# Shaping a minibinder against a DUF6650 protein

The target was a DUF6650 family protein from Neglectibacter, possibly a single domain of it. Its site ran from Trp17 through Tyr20, Ile21 and Thr22 to the acidic Glu23, Glu24 and Asp25, and took in Gln136 to Ile139.

Target sequence: MGYRLNEFSTPIGGISWEKYITEEDRIQYLFFYLESKRILTNPISMEVVGECVNSALEIKSVLVEITKDISFSENNLNCIRQMISGCNDFLNNINEADYPHLIYKNKDRWEDLRFDTAMKTFREAFRQPIKEIEKQTGIVFKGHISDMW

Starting binder, a helical protein of 72 residues: SVTIEEIRSLLDEIEAIVRRRKSPKQLNIVNELRARADRIEAAKDTISPKAYQFKLRSLKRFLEHALEKLRQ

Here is the predicted structure of the unmutated complex.
Amino acid sequence: MGYRLNEFSTPIGGISWEKYITEEDRIQYLFFYLESKRILTNPISMEVVGECVNSALEIKSVLVEITKDISFSENNLNCIRQMISGCNDFLNNINEADYPHLIYKNKDRWEDLRFDTAMKTFREAFRQPIKEIEKQTGIVFKGHISDMW
Amino acid sequence: SVTIEEIRSLLDEIEAIVRRRKSPKQLNIVNELRARADRIEAAKDTISPKAYQFKLRSLKRFLEHALEKLRQ
């Protein structure tokens, strides 16, 4: 079961009831969300660069939003920061000027190698902190973060 | 280590404030949070001790924050 962060807002005598959602609730939502993200799970060769940029921006936005108005354990907060850093590193490594030609997707082995490397690095930046969150919380991530081309 | 008794003590304190303010909506939320605490306790022997402690810590942090806001 997943929760949307804003669906749990209930004003109560000067309390914003977004804080009604526990850290456990937020971790369960995060895993459900990440399990659905094709940038993490599809064969890398099937991914489109522009869509991956949009997905990385969206994932970063969700990661920032999930930490609002609630105190996370230090370990889980560090794991979330690692995933945010992974998004930022990916966005810095994927320069639109280097991938201008969606029409000629298979024209250059160097471009494919760079994309494969960037995607594997991005996916590893999620794999490690997800494993640590599982260890800390007992909540199981049911997705498979693949290295397949 | 967090205990279910700590959780219930926090809920009792929150409930006292909410009842003093005569807010039926807030009281319904307290009742829902108390039901969550009861479900955590009922699950104690069916989940790992680590998962049990995480559930209690997660609920405790929320209740402590809520209580802080109510006291302002």

All structures and effects on binding described here came from computation rather than experiment.

## The charged contacts

The first candidate had phenylalanine in place of Arg21, serine in place of Lys50 and glutamate in place of Lys55. With these edits, the target was predicted to find the binder a looser partner. No reliable pose emerged. Binder Lys55 had formed a salt bridge with target Glu24, and Lys50 a hydrogen bond to the backbone of target Lys135, so either loss could have mattered.

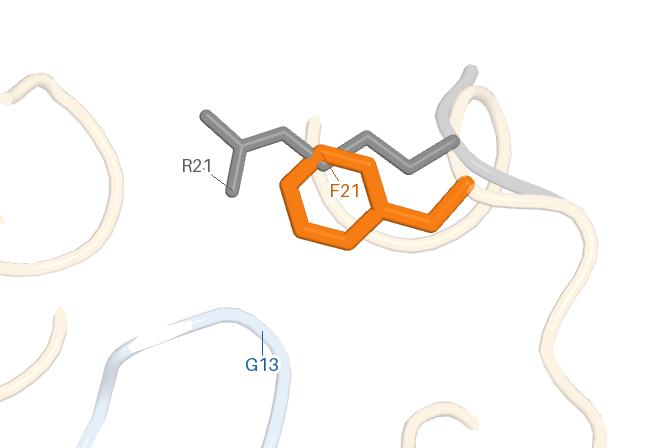
Phenylalanine in place of Arg21, overlaid on the earlier pose near target Gly13, with the old side chain gray, the new one orange and target residues blue. Here and below, any dashes link polar atoms that lie close in one sampled model; only those that persist from model to model count as bonds in the text.

With valine in place of Leu33, arginine in place of Lys50, leucine in place of Lys55 and glutamate in place of Leu70, the modelled interaction was weakened. The binder's placement became uncertain. Leucine could not pair with target Glu24, and glutamate put a charge where Leu70 had rested against target Ile15.

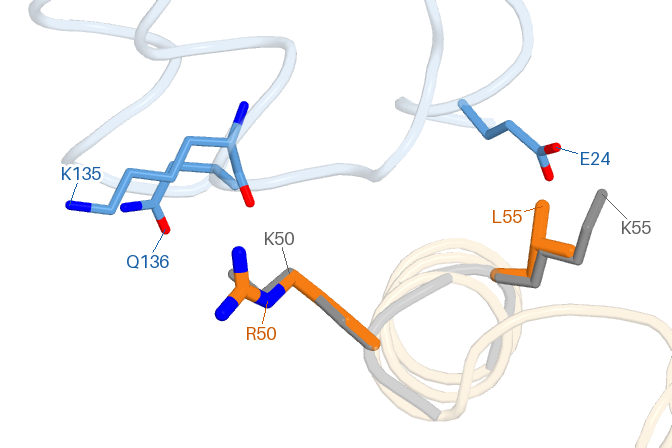
Leucine at 55 and arginine at 50, overlaid on the earlier pose by target Glu24, Lys135 and Gln136.

When asparagine alone was introduced in place of Lys55, the predicted verdict was impairment. Again no dependable pose formed. Asparagine is polar but short and neutral, which suggested that target Glu24 called for lysine's reach or charge.

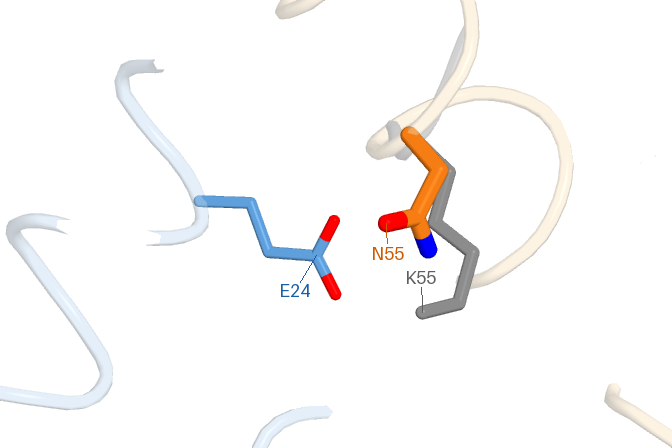
Asparagine in place of Lys55, overlaid on the earlier pose by target Glu24.

Glutamate in place of Arg36, with glutamine in place of Leu59, made a looser predicted partner. Arg36 had hydrogen-bonded to target Thr22 and paired with target Asp25. Reversing its charge plausibly caused repulsion, although the complex was too uncertain to show this. The starting design remained the running best.

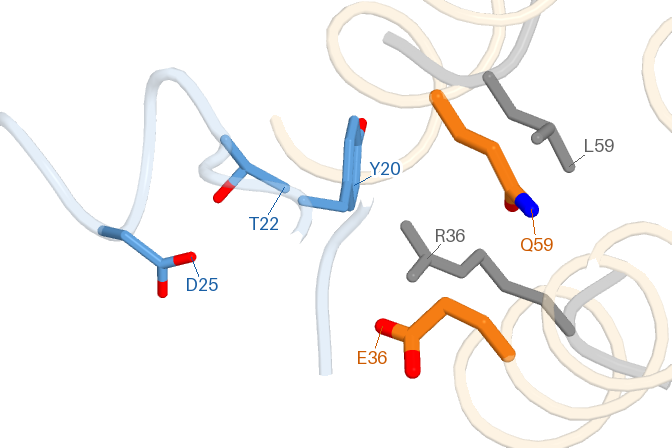
Glutamate at 36 and glutamine at 59, with target Tyr20, Thr22 and Asp25.

## Around target Trp17

In the variant with glutamine in place of Ile29, the computed interaction was roughly preserved. The pose shifted, and glutamine kept isoleucine's packing against target Trp17 while adding a hydrogen bond to it. That bond brought no evident advantage, and the edit was dropped.

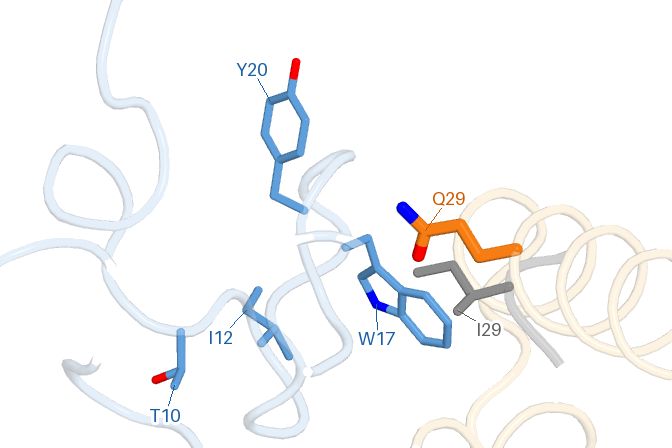
Glutamine in place of Ile29, with target Thr10, Ile12, Trp17 and Tyr20.

For lysine in place of Ile29, phenylalanine in place of His65 and glutamate in place of Ala66, the predicted verdict was improvement. The binder shifted, leaving Lys29 and Glu66 without steady contacts and Phe65 just grazing target Asp69. These contacts did not explain the gain. All three edits entered the running best.

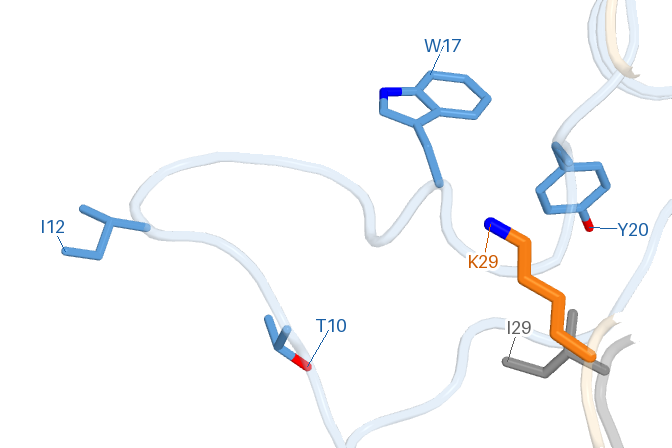
Lysine in place of Ile29, with target Thr10, Ile12, Trp17 and Tyr20.

## The stretch from target Tyr20 to Asp25

The next candidate carried serine in place of Ala51, tyrosine in place of Phe54, asparagine in place of Ser58 and valine in place of Phe62. It was predicted to be a far looser partner. No credible pose remained. Phe54 had lain against target Glu23, Glu24, Thr137 and Ile139, Ser58 had hydrogen-bonded to target Thr22 and nearby backbone, and Phe62 had covered target Ile21 and Thr22. Disturbing them together left the cause unresolved.

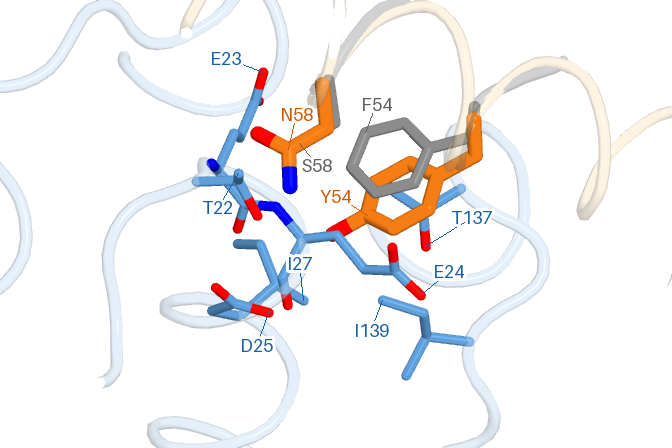
Tyrosine at 54 and asparagine at 58, overlaid on the earlier pose by target Thr22 to Asp25, Thr137 and Ile139.

With tyrosine in place of Arg36 and phenylalanine in place of both Ala51 and Leu59, the modelled interaction was greatly weakened. The binder could not be placed reliably. Tyrosine lacked the charge to pair with target Asp25, and the new phenylalanines may have crowded positions that had only brushed the target.

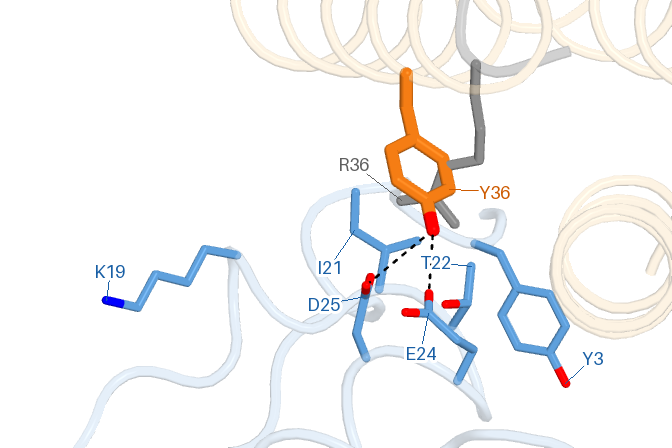
Tyrosine in place of Arg36, with target residues including Thr22, Glu24 and Asp25.

When histidine alone was introduced in place of Phe62, the predicted verdict was severe impairment. The model lost its settled pose. In this setting, the smaller, more polar ring apparently could not replace phenylalanine's packing against target Ile21 and Thr22.

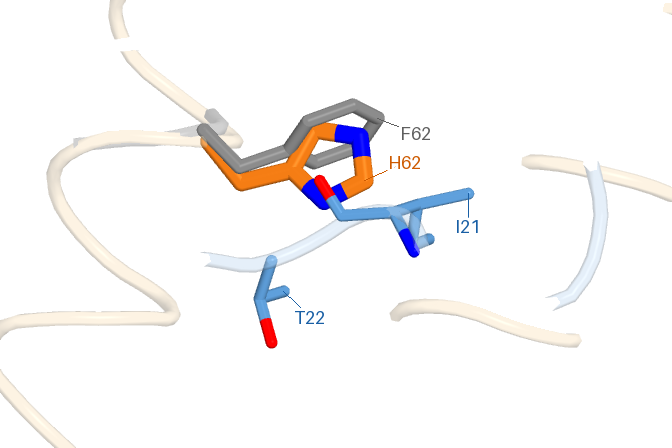
Histidine in place of Phe62, overlaid on the earlier pose by target Ile21 and Thr22.

Histidine in place of both Phe62 and Phe65, with aspartate in place of Glu68, gave a looser predicted partner. Positions 65 and 68 had offered little or no contact, leaving the change at 62 the likeliest cause, though no trustworthy pose confirmed it. The running best stood.

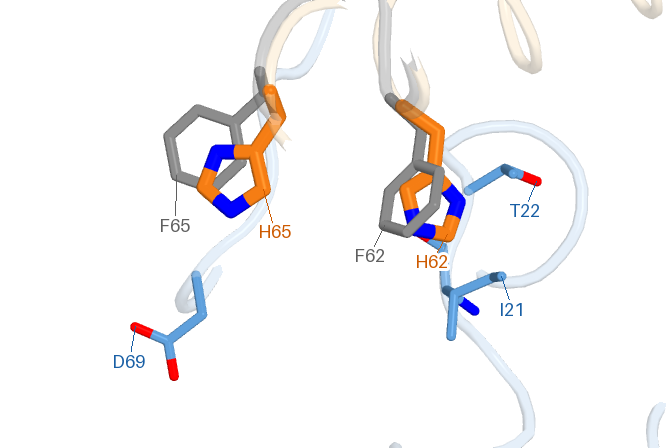
Histidines at 62 and 65, overlaid on the earlier pose by target Ile21, Thr22 and Asp69.

In the variant with tryptophan in place of Phe54, aspartate in place of Ser58, leucine in place of Phe62 and histidine in place of Phe65, the computed interaction was strengthened. In a shifted pose, Trp54 kept the old packing and added a hydrogen bond to target Glu23. Asp58 lost serine's bond to target Thr22 but retained those to the backbone of target Glu23 and Glu24, despite their like charges. Leu62 still covered target Ile21 and Thr22, His65 met target Tyr3, and binder Lys55 reached the backbone of target Thr137. No edit could be credited alone, and all four joined the running best.

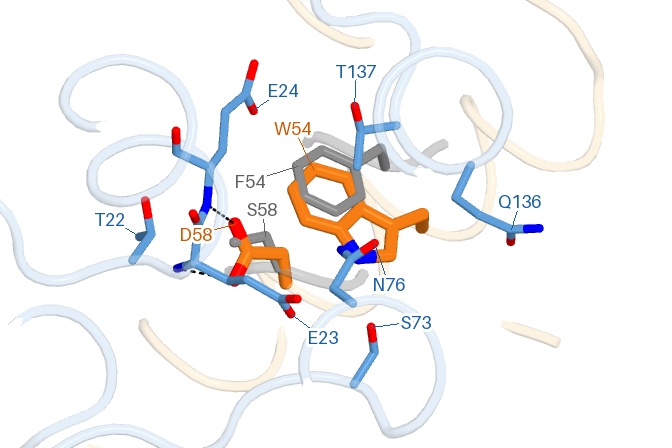
Tryptophan at 54 and aspartate at 58, with target residues including Glu23, Glu24, Gln136 and Thr137.

For alanine in place of Arg36, glutamate in place of Lys55, asparagine in place of Asp58 and threonine in place of Lys69, the predicted verdict was severe impairment. No convincing pose was found. Asparagine removed a charge near the target's acids, but this probably could not offset losing the salt bridges to target Glu24 and Asp25.

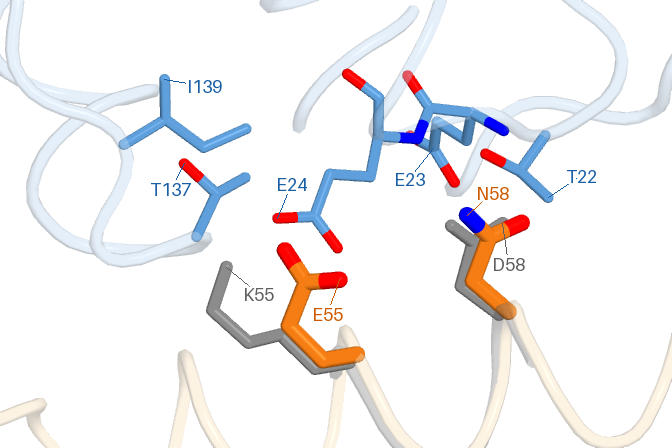
Asparagine at 58 and glutamate at 55, overlaid on the earlier pose by target Thr22 to Glu24, Thr137 and Ile139.

## The aromatic patch and neighbouring contacts

With histidine in place of Leu62 and alanine in place of Glu66, the target was predicted to find the binder a tighter partner. The pose moved again. His62 left target Ile21, packed against target Tyr20 and Thr22, and hydrogen-bonded to the backbone of target Trp17. Ala66, unlike the glutamate, lay against that tryptophan, as did binder Gln26 and Lys29. Histidine's different showing here suggested that its value depended on its neighbours and the pose. Both edits passed into the running best.

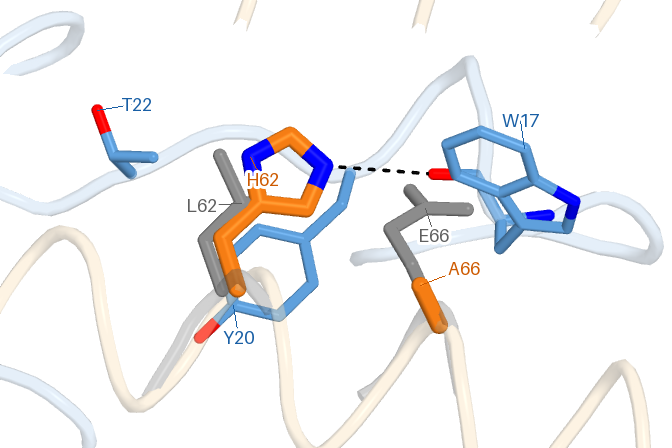
Histidine at 62 and alanine at 66, with the old binder overlaid on the new pose by target Trp17, Tyr20 and Thr22.

In the variant with alanine in place of Lys55 and methionine in place of Leu70, the modelled interaction was greatly weakened. Its pose was unreliable. Alanine could make neither of lysine's links to target Glu24 and Thr137, while methionine may have fitted target Trp17 less well than leucine. Neither edit was kept.

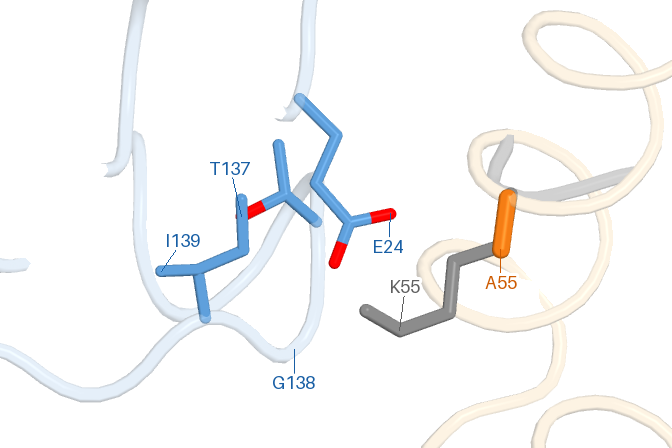
Alanine in place of Lys55, overlaid on the earlier pose by target Glu24 and Thr137 to Ile139.

When phenylalanine alone was introduced in place of His62, the predicted verdict was improvement. It gave up the backbone hydrogen bond but spanned target Trp17, Tyr20, Ile21 and Thr22, while binder Ile14 and Val30 also came against the tryptophan. Broader nonpolar packing seemed to outweigh the lost bond, and this candidate became the running best.

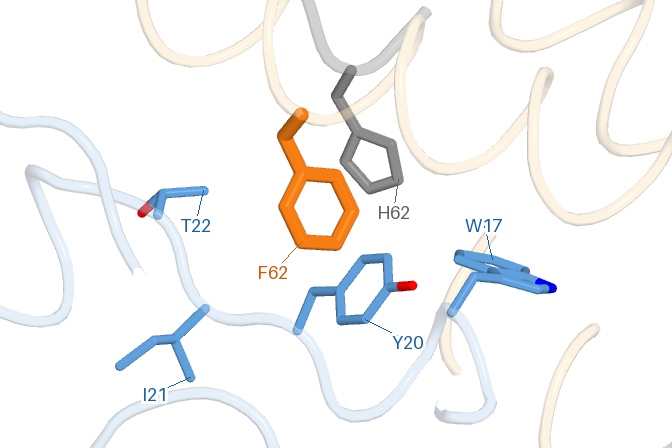
Phenylalanine in place of His62, with target Trp17, Tyr20, Ile21 and Thr22.

Isoleucine in place of Val18, arginine in place of Lys29, glutamine in place of Phe62 and glycine in place of Ala66 left an essentially unchanged predicted partner. Gln62 and Gly66 largely withdrew from target Trp17, but Ile18 packed against it, Arg29 bonded to the backbone of target Glu18, and binder Arg36 gained a salt bridge with target Glu24. Gains and losses may have cancelled, and the edits were not adopted.

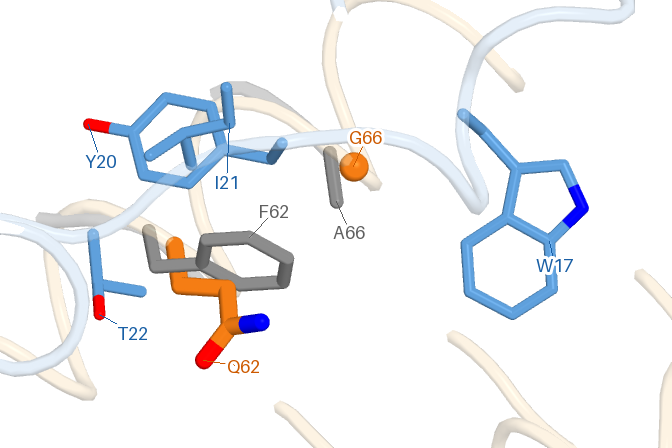
Glutamine at 62 and glycine at 66, with target Trp17, Tyr20, Ile21 and Thr22.

## The whole interface

The overall best was the candidate that restored Phe62. It had a confidently modelled interface and was predicted to bind far better than the start, although it differed only at Lys29, Trp54 and Asp58.

Final binder: SVTIEEIRSLLDEIEAIVRRRKSPKQLNKVNELRARADRIEAAKDTISPKAYQWKLRDLKRFLEHALEKLRQ

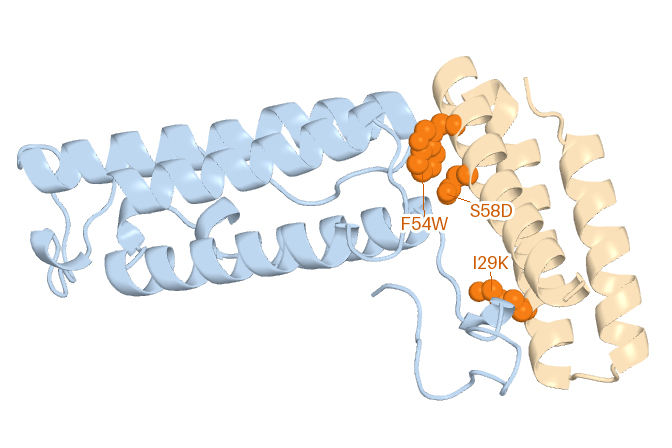
The final complex, with the target pale blue, the binder pale orange and side chains that differ from the start as orange spheres.

The predictions favored positive side chains facing the target's acids: binder Lys55 at Glu24, Arg36 at Asp25 and the untested Arg61 at Glu23. Every candidate that replaced Lys55 or Arg36 fared worse, though only Lys55 was tested alone, so neutral or acidic replacements looked best avoided.

They also favored a large aromatic at binder position 54, spanning target Glu23, Glu24, Thr137 and Ile139, alongside a short backbone-bonding side chain at 58. Tryptophan and aspartate served there, but their separate contributions remained unknown.

At binder position 62, phenylalanine beat histidine in both direct comparisons, although other residues were accommodated alongside further edits. Finally, the predictions favored surrounding target Trp17 with that ring, a small Ala66, nonpolar Ile14, Val30, Leu33 and Leu70, and the longer polar side chains of Gln26 and Lys29.